Side-chain requirements of a minibinder against an RNA 2',3'-cyclic phosphodiesterase

The target was an RNA 2',3'-cyclic phosphodiesterase from Coriobacteriaceae. The site centred on the exposed edge of a β-strand, with an aromatic patch on the adjoining sheet, a loop rich in proline and leucine nearby, and several arginines around the margin. All structures and effects on binding described here were computed, and none has been tested by experiment.

Target sequence: MRAFVALELPGDVVEDLVVLARQLQGYVRGRFMRRETYHVTLAFLGEVDESAARRAMDALDAACAGCDAPLLVAEGLGTFGRPHDATLWLGLREVPELMDIAAAVRHALDKAGVVFDRKAFRPHITLARRARLPREPLEGLVFPRQSVATCVTLFKSTLTPDGAIYKPLHRVQLAR

Starting sequence of the 63-residue binder: MKIKVEFYKKGDTYWMYMFIIDDDDGEAEEVAFVQAPSLEKVLAMALRALEQMEEQYEEEEEV

Computed backbone of the complex, before any changes:
Amino acid sequence: MRAFVALELPGDVVEDLVVLARQLQGYVRGRFMRRETYHVTLAFLGEVDESAARRAMDALDAACAGCDAPLLVAEGLGTFGRPHDATLWLGLREVPELMDIAAAVRHALDKAGVVFDRKAFRPHITLARRARLPREPLEGLVFPRQSVATCVTLFKSTLTPDGAIYKPLHRVQLAR
Amino acid sequence: MKIKVEFYKKGDTYWMYMFIIDDDDGEAEEVAFVQAPSLEKVLAMALRALEQMEEQYEEEEEV
Repeated sequence: MRAFVALELPGDVVEDLVVLARQLQGYVRGRFMRRETYHVTLAFLGEVDESAARRAMDALDAACAGCDAPLLVAEGLGTFGRPHDATLWLGLREVPELMDIAAAVRHALDKAGVVFDRKAFRPHITLARRARLPREPLEGLVFPRQSVATCVTLFKSTLTPDGAIYKPLHRVQLAR
Repeated sequence: MKIKVEFYKKGDTYWMYMFIIDDDDGEAEEVAFVQAPSLEKVLAMALRALEQMEEQYEEEEEV
């Protein structure tokens, strides 16, 4: 199964992202993510078996026990990739609690022998894929309010013709 | 490898384009765009874009 670990977003941030995404659709062509898919990826596991998934669940319980729920602060927009085939993302400030929980999760996955993508953690929320932006600044955008993340979740990802479906396998609530 | 960055400001809007310049023919290929409401945020995100360019970060599209 394909799996990843992510922070789930509070409802007020999701509502603000829906508004932002709607504004962006007036400027940007692309495949905009559905509201139920918004998240902050902490670790991408790729293809895992049931044994690795169970070890990941235990790793999340251990990692999150000592972590405070992180503040999510929007920093701006960006793209990565070619101008007509780019990923459009909302950047998040690298606040200490956010970087700490990502490091704790990745360390616990290492201790559990769960393989994950080793690329540096760069906190962001994907808004659209295959995006095409104008060669000009995007005006009038309202960025989401800052708010505290709600939980760390292991997701199973299934690709369908209509996009990816994320199913929660294990959810750990974060203490304030 | 050469990297070109273009910074712009108009009012309270700051944005940046980042290009890779081919050493052989000098052609510029845009690889990143950043927009934020302050210079500090644009610069922070520009650093992130440089780090991402070196690692070719891929997420969720394959998930």

In the starting model, the binder's third strand paired with the target's edge strand at Leu77, Thr79 and Gly81. Its helix lay across target Trp89 and Phe80, while its acidic tail reached target Arg2 and Arg129. Each trial mutated the current lead, meaning the best binder so far, beginning with this design.

1. A44K+Y57E left predicted binding essentially unchanged. In the binder's helix, neither alanine nor lysine at position 44 made a persistent contact. In the following loop, Glu57 sat against target Phe80, which the tyrosine had only grazed, but the pair brought no net benefit and the starting design was retained.

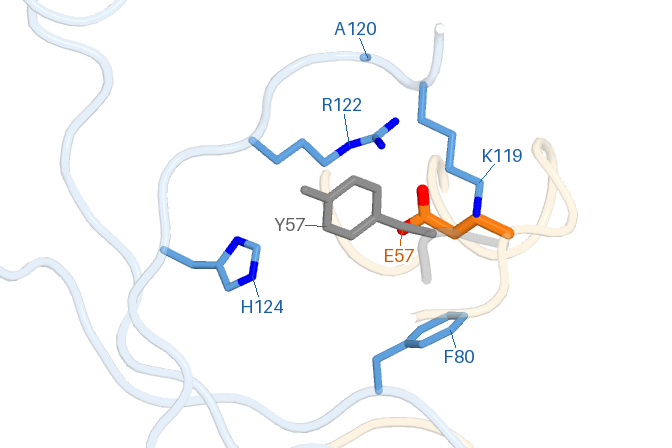
Y57E near target Phe80, Lys119, Arg122 and His124, with the old side chain in gray, the new one in orange and target residues in blue. In every panel, a dashed line is a polar contact in that particular model; a bond that most other predictions lack is treated as absent in the text.

2. With E62P, the design was predicted to bind about as tightly as before. A salt bridge from the binder's tail to target Arg2 gave way to a backbone hydrogen bond with the same residue. The charge at position 62 therefore seemed dispensable in this setting, although the proline was not adopted.

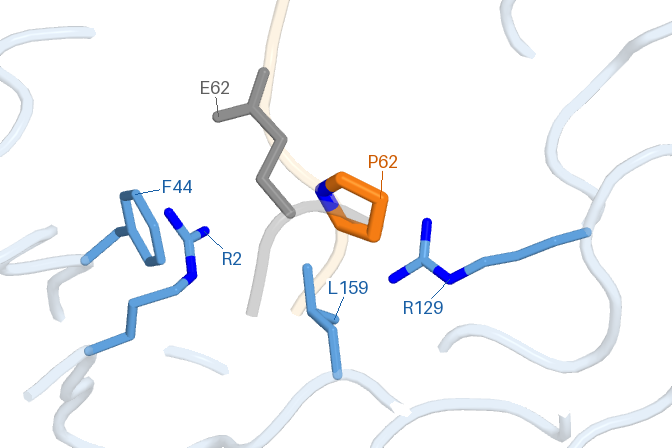
E62P with target Arg2, Phe44, Arg129 and Leu159.

3. E55L made no appreciable difference to predicted binding and was set aside. The helix glutamate had brushed target Lys119 and Ala120, whereas leucine rested against Lys119. Contact with a flexible lysine may have buried too little nonpolar surface to matter.

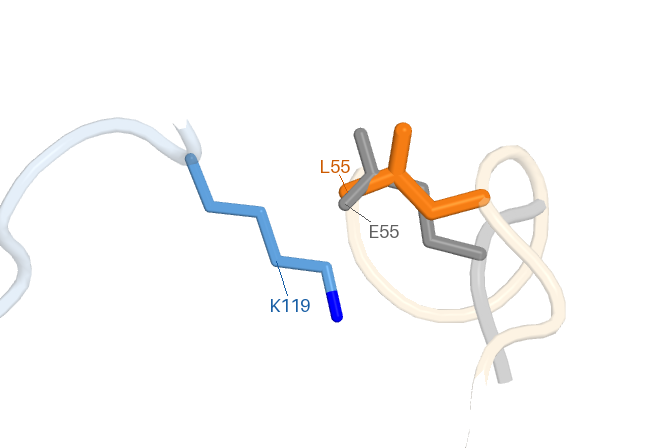
E55L beside target Lys119, with the old binder superimposed on the new pose.

4. A44Y improved predicted binding, and this design became the current lead. Where alanine had made no lasting contact, the tyrosine reached from the helix to target Glu75. Elsewhere, binder Tyr17 gained a hydrogen bond to the backbone of target Arg135, and binder Phe33 moved from target Leu133 to Pro134. Because lysine at position 44 had not engaged the target in trial 1, the broad ring probably mattered more than length alone.

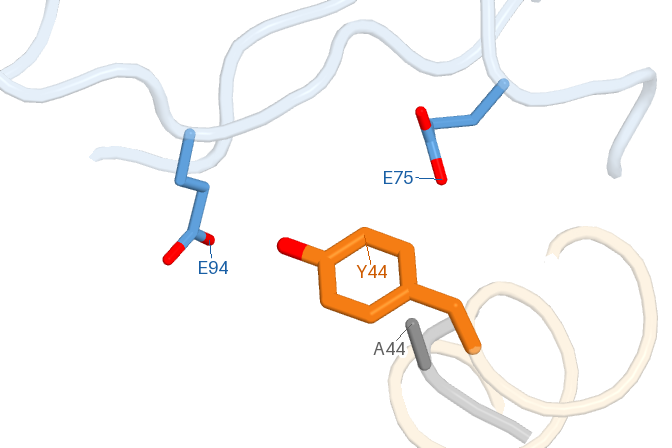
A44Y with target Glu75 and Glu94.

5. The M45L+Q52F variant was expected to be a stronger binder, and both mutations were carried forward. Binder Leu45 kept the methionine's contacts with target Glu75, Gly76 and Trp89, losing that with Gly91. Binder Phe52 lay against target Phe80 and Trp89, as glutamine had, and also reached Arg122. In addition, binder Tyr44 formed a hydrogen bond to the backbone of target Leu92, and binder Arg48 a salt bridge with target Glu94. A phenyl ring plausibly suited the aromatic patch better than an amide, but neither mutation was tested alone.

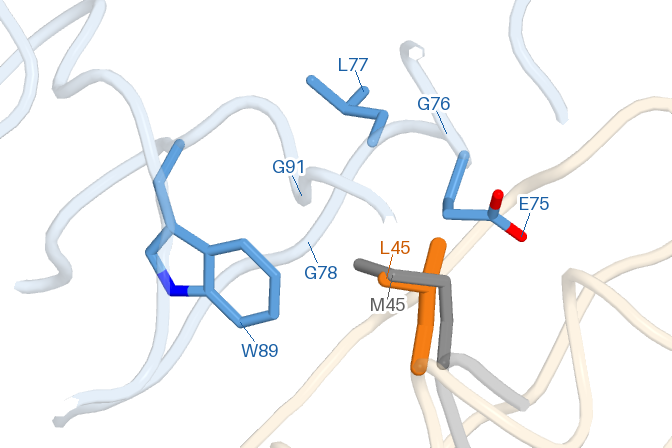
M45L among target Glu75, Gly76, Trp89 and Gly91.

6. Predicted binding was effectively unaltered by V63N. The binder's terminal valine had leaned on target Arg2, while asparagine only skimmed target Met33 and Arg129. The chain end apparently contributed little, and the current lead stood.

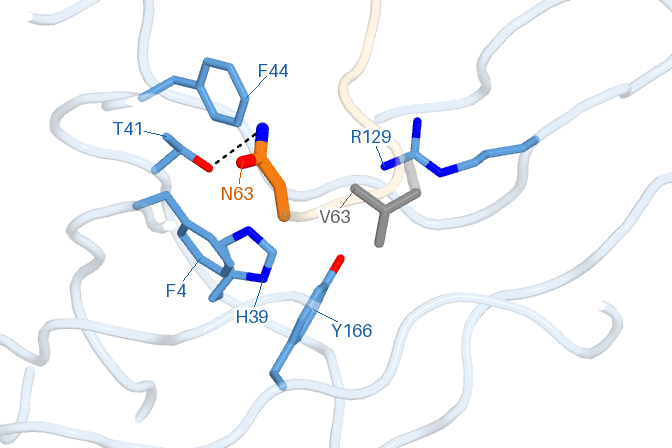
V63N near target Phe4, Phe44, Arg129 and Tyr166, with the old binder overlaid on the new pose.

7. F33K sharply reduced predicted binding. From the binder's third strand, Phe33 had nestled among target Pro134, Glu136 and Leu138. Lysine preserved the backbone pairing with target Thr79 and added a hydrogen bond to the Pro134 backbone, but lost the ring's packing. Strand pairing thus appeared insufficient without a nonpolar side chain against this loop, and phenylalanine was kept.

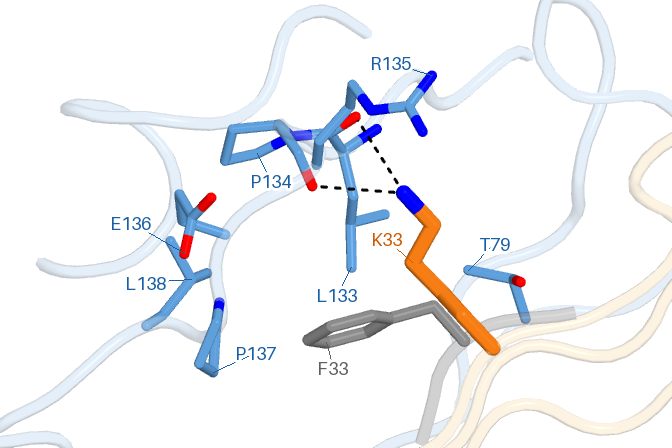
F33K with target Thr79 and the loop from Leu133 to Leu138.

8. The design carrying R48F+E62L was predicted to bind more weakly and was discarded. Binder Phe48 still touched target Trp89 and Arg122 and added His124, but lacked the arginine's salt bridge to Glu94 and hydrogen bond to the Pro123 backbone. Binder Leu62 gave up a salt bridge with target Arg129. The pose also shifted, and binder Tyr44 lost its hold on target Glu75 and Leu92. Either the lost polar contacts or the displacement could have been responsible.

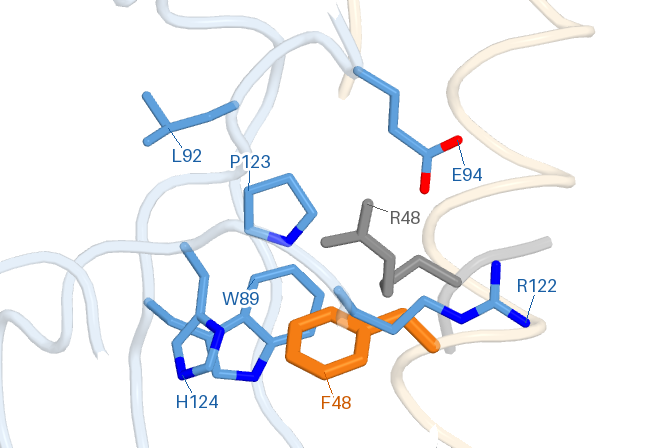
R48F with target Trp89, Glu94, Arg122, Pro123 and His124.

9. K41R+E60Y was expected to give a much weaker binder, so the current lead remained. Binder Lys41 had sat near the like charge of target Arg93, and its replacement formed a seemingly favorable salt bridge and hydrogen bond with target Glu75. However, binder Tyr44 and Leu45 both lost contact with that glutamate, and Tyr44 lost its bond to target Leu92. In the tail, Tyr60 did not maintain the contact that Glu60 had made with target Phe44. The arginine may have disturbed its helix neighbors, though its effect could not be separated from that of the tyrosine.

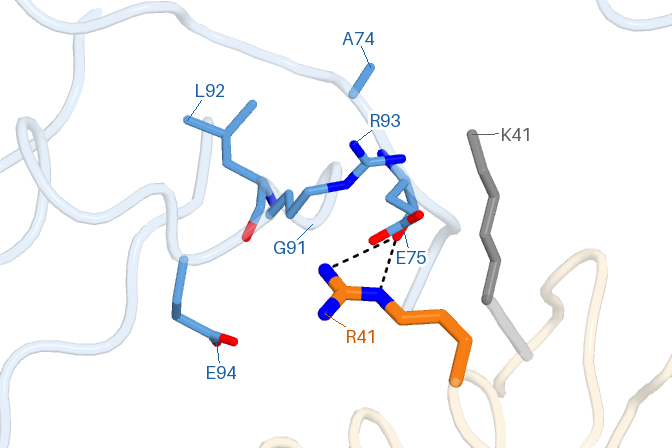
K41R near target Glu75, Leu92, Arg93 and Glu94.

10. For F52L+E59N, predicted binding was reduced, and neither mutation was kept. Binder Leu52 met the same target residues as the phenylalanine, namely Phe80, Trp89 and Arg122, but without an aromatic face. Binder Glu59 had hydrogen-bonded to target His124 and Thr126 and lain against Arg129, whereas asparagine settled on target Phe44. Losing those bonds was a plausible cause, as was the smaller side chain at position 52.

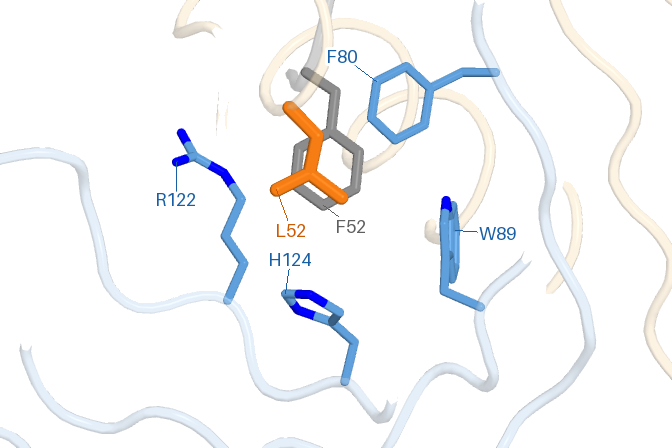
F52L against target Phe80, Trp89, Arg122 and His124.

11. A large reduction in predicted binding followed Q35T+K41H, which was rejected. Binder Gln35 had reached from the third strand to target Leu138, touching it and hydrogen-bonding to its backbone. The shorter threonine kept the strand pairing with target Leu77 but lost this link to the loop. Binder His41 gained a hydrogen bond to target Arg93, while the bond between binder Tyr44 and target Leu92 again disappeared. As in trial 9, a new polar contact at position 41 came with losses elsewhere, and the cost could not be assigned to one mutation.

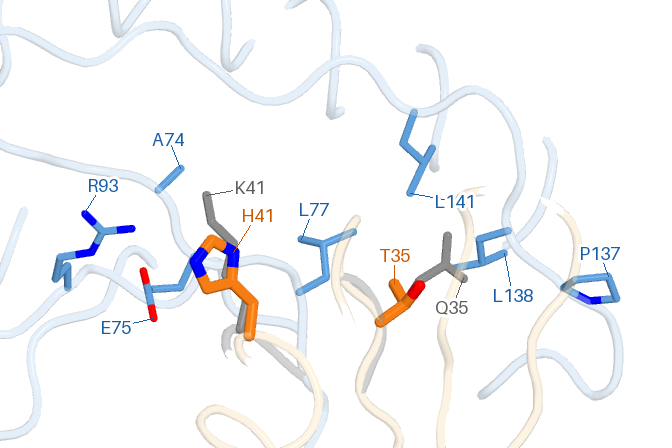
Q35T+K41H with target Glu75, Leu77, Arg93 and Leu138.

12. Y17L+E30A was predicted to bind more weakly than the current lead and was dropped. Both new side chains on the binder's sheet touched target Arg135. Leucine could not reproduce the tyrosine's hydrogen bond to its backbone, however, nor alanine the glutamate's salt bridge to its side chain. This suggested that the arginine was better served by polar partners than by nonpolar contact alone.

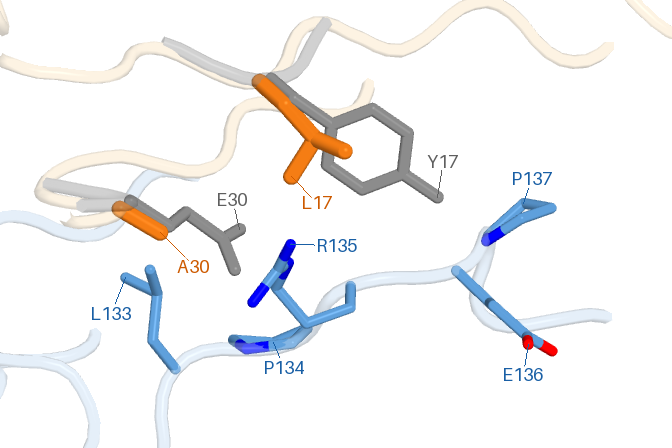
Y17L+E30A beside the target loop from Leu133 to Pro137, including Arg135.

13. With F33E, the design was expected to be a far weaker binder and was not retained. The complex could not be modelled with confidence, so no new contacts could be described. Together with trial 7, the result suggested that neither charge could replace the ring beside target Pro134 and Leu138.

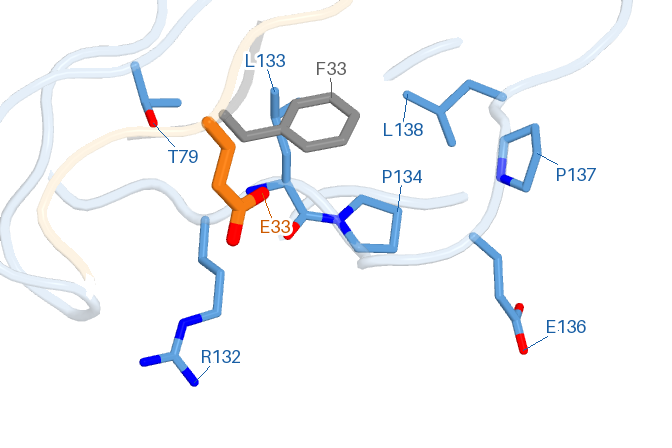
F33E with target Thr79, Leu133, Pro134, Glu136 and Leu138.

14. F33K+E59G greatly reduced predicted binding, leaving the current lead in place. Binder Lys33 stayed paired with target Thr79 and bonded to the backbone of target Leu133, but the ring's packing was again absent. Binder Gly59 lost the hydrogen bonds to target His124 and Thr126. Since F33K alone had been severely damaging, any additional cost of the glycine was unclear.

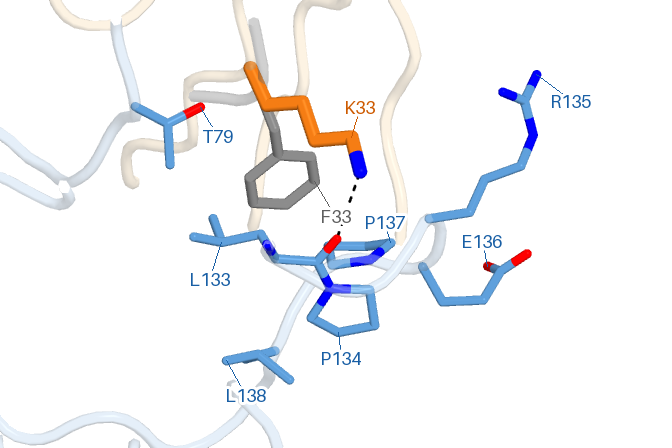
F33K near target Thr79, Leu133, Pro134 and Leu138.

15. V63L neither improved nor reduced predicted binding to any clear degree, and valine was kept. Leucine lost the contact with target Arg2 and found no stable partner, while the backbone of binder Glu60 gained a hydrogen bond to that arginine. As in trial 6, the terminal side chain seemed unimportant.

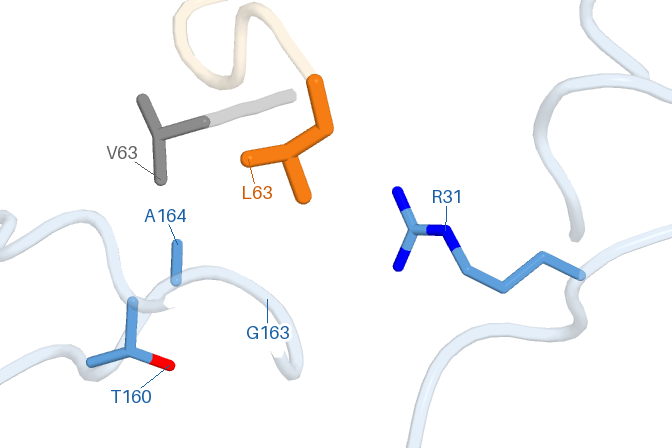
V63L near target Arg31, Thr160, Gly163 and Ala164, with the old binder superimposed on the new pose.

16. The R48I+M53W variant was predicted to bind more tightly and became the current lead. Binder Ile48 remained against target Trp89 and Arg122, although the arginine's links to Glu94 and Pro123 were lost. Binder Trp53 made no persistent contact, whereas methionine had touched target Phe80, which binder Tyr57 now met instead. Binder Phe33 also gained packing against target Thr79 and Leu133. These contacts did not clearly explain the improvement, but they made it less likely that losing the arginine's polar bonds alone accounted for trial 8.

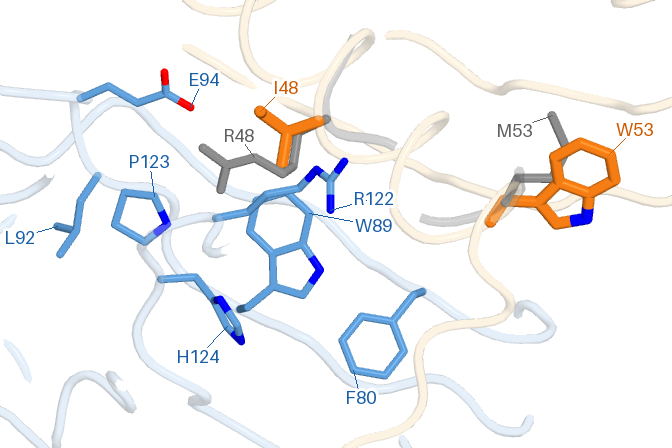
R48I+M53W with target Phe80, Trp89, Glu94, Arg122 and Pro123.

The best design overall was that of trial 16, which carried A44Y+M45L+R48I+Q52F+M53W. It was predicted to bind far more tightly than the starting design, and its interface was modelled with confidence.

Final sequence: MKIKVEFYKKGDTYWMYMFIIDDDDGEAEEVAFVQAPSLEKVLYLALIALEFWEEQYEEEEEV

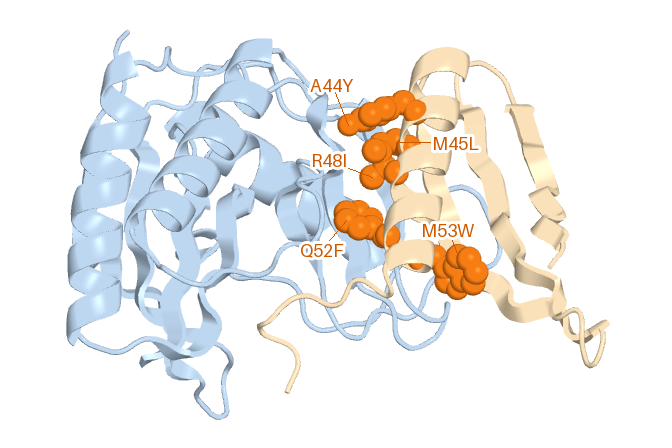
The whole final complex, with the target in pale blue, the binder in pale orange and side chains that differ from the start as orange spheres.

Taken together, the predictions favored a binder strand paired with target Leu77 and Thr79 and braced against the neighboring loop. The clearest requirement was at binder position 33, where phenylalanine fared far better than either charged replacement. Evidence from paired mutations also supported keeping binder Gln35, long enough to bond to target Leu138, and binder Tyr17 and Glu30 as polar partners for the loop around target Arg135.

On the binder's helix, the predictions favored tyrosine at position 44, beside target Glu75 and Leu92, which was the only improvement traced to a single mutation. They also favored a nonpolar face of Leu45, Ile48 and Phe52 over the target's aromatic patch at Trp89 and Phe80, with binder Trp53 present but of uncertain role. In the binder's tail, Glu59 appeared worth keeping for its bonds to target His124 and Thr126, whereas single mutations at positions 62 and 63 made little difference. The changes to avoid were, above all, a charge at position 33 and, less certainly, removal of the polar links to the target loop or helix mutations that drew binder Tyr44 away from its partners, even when they added a salt bridge or hydrogen bond.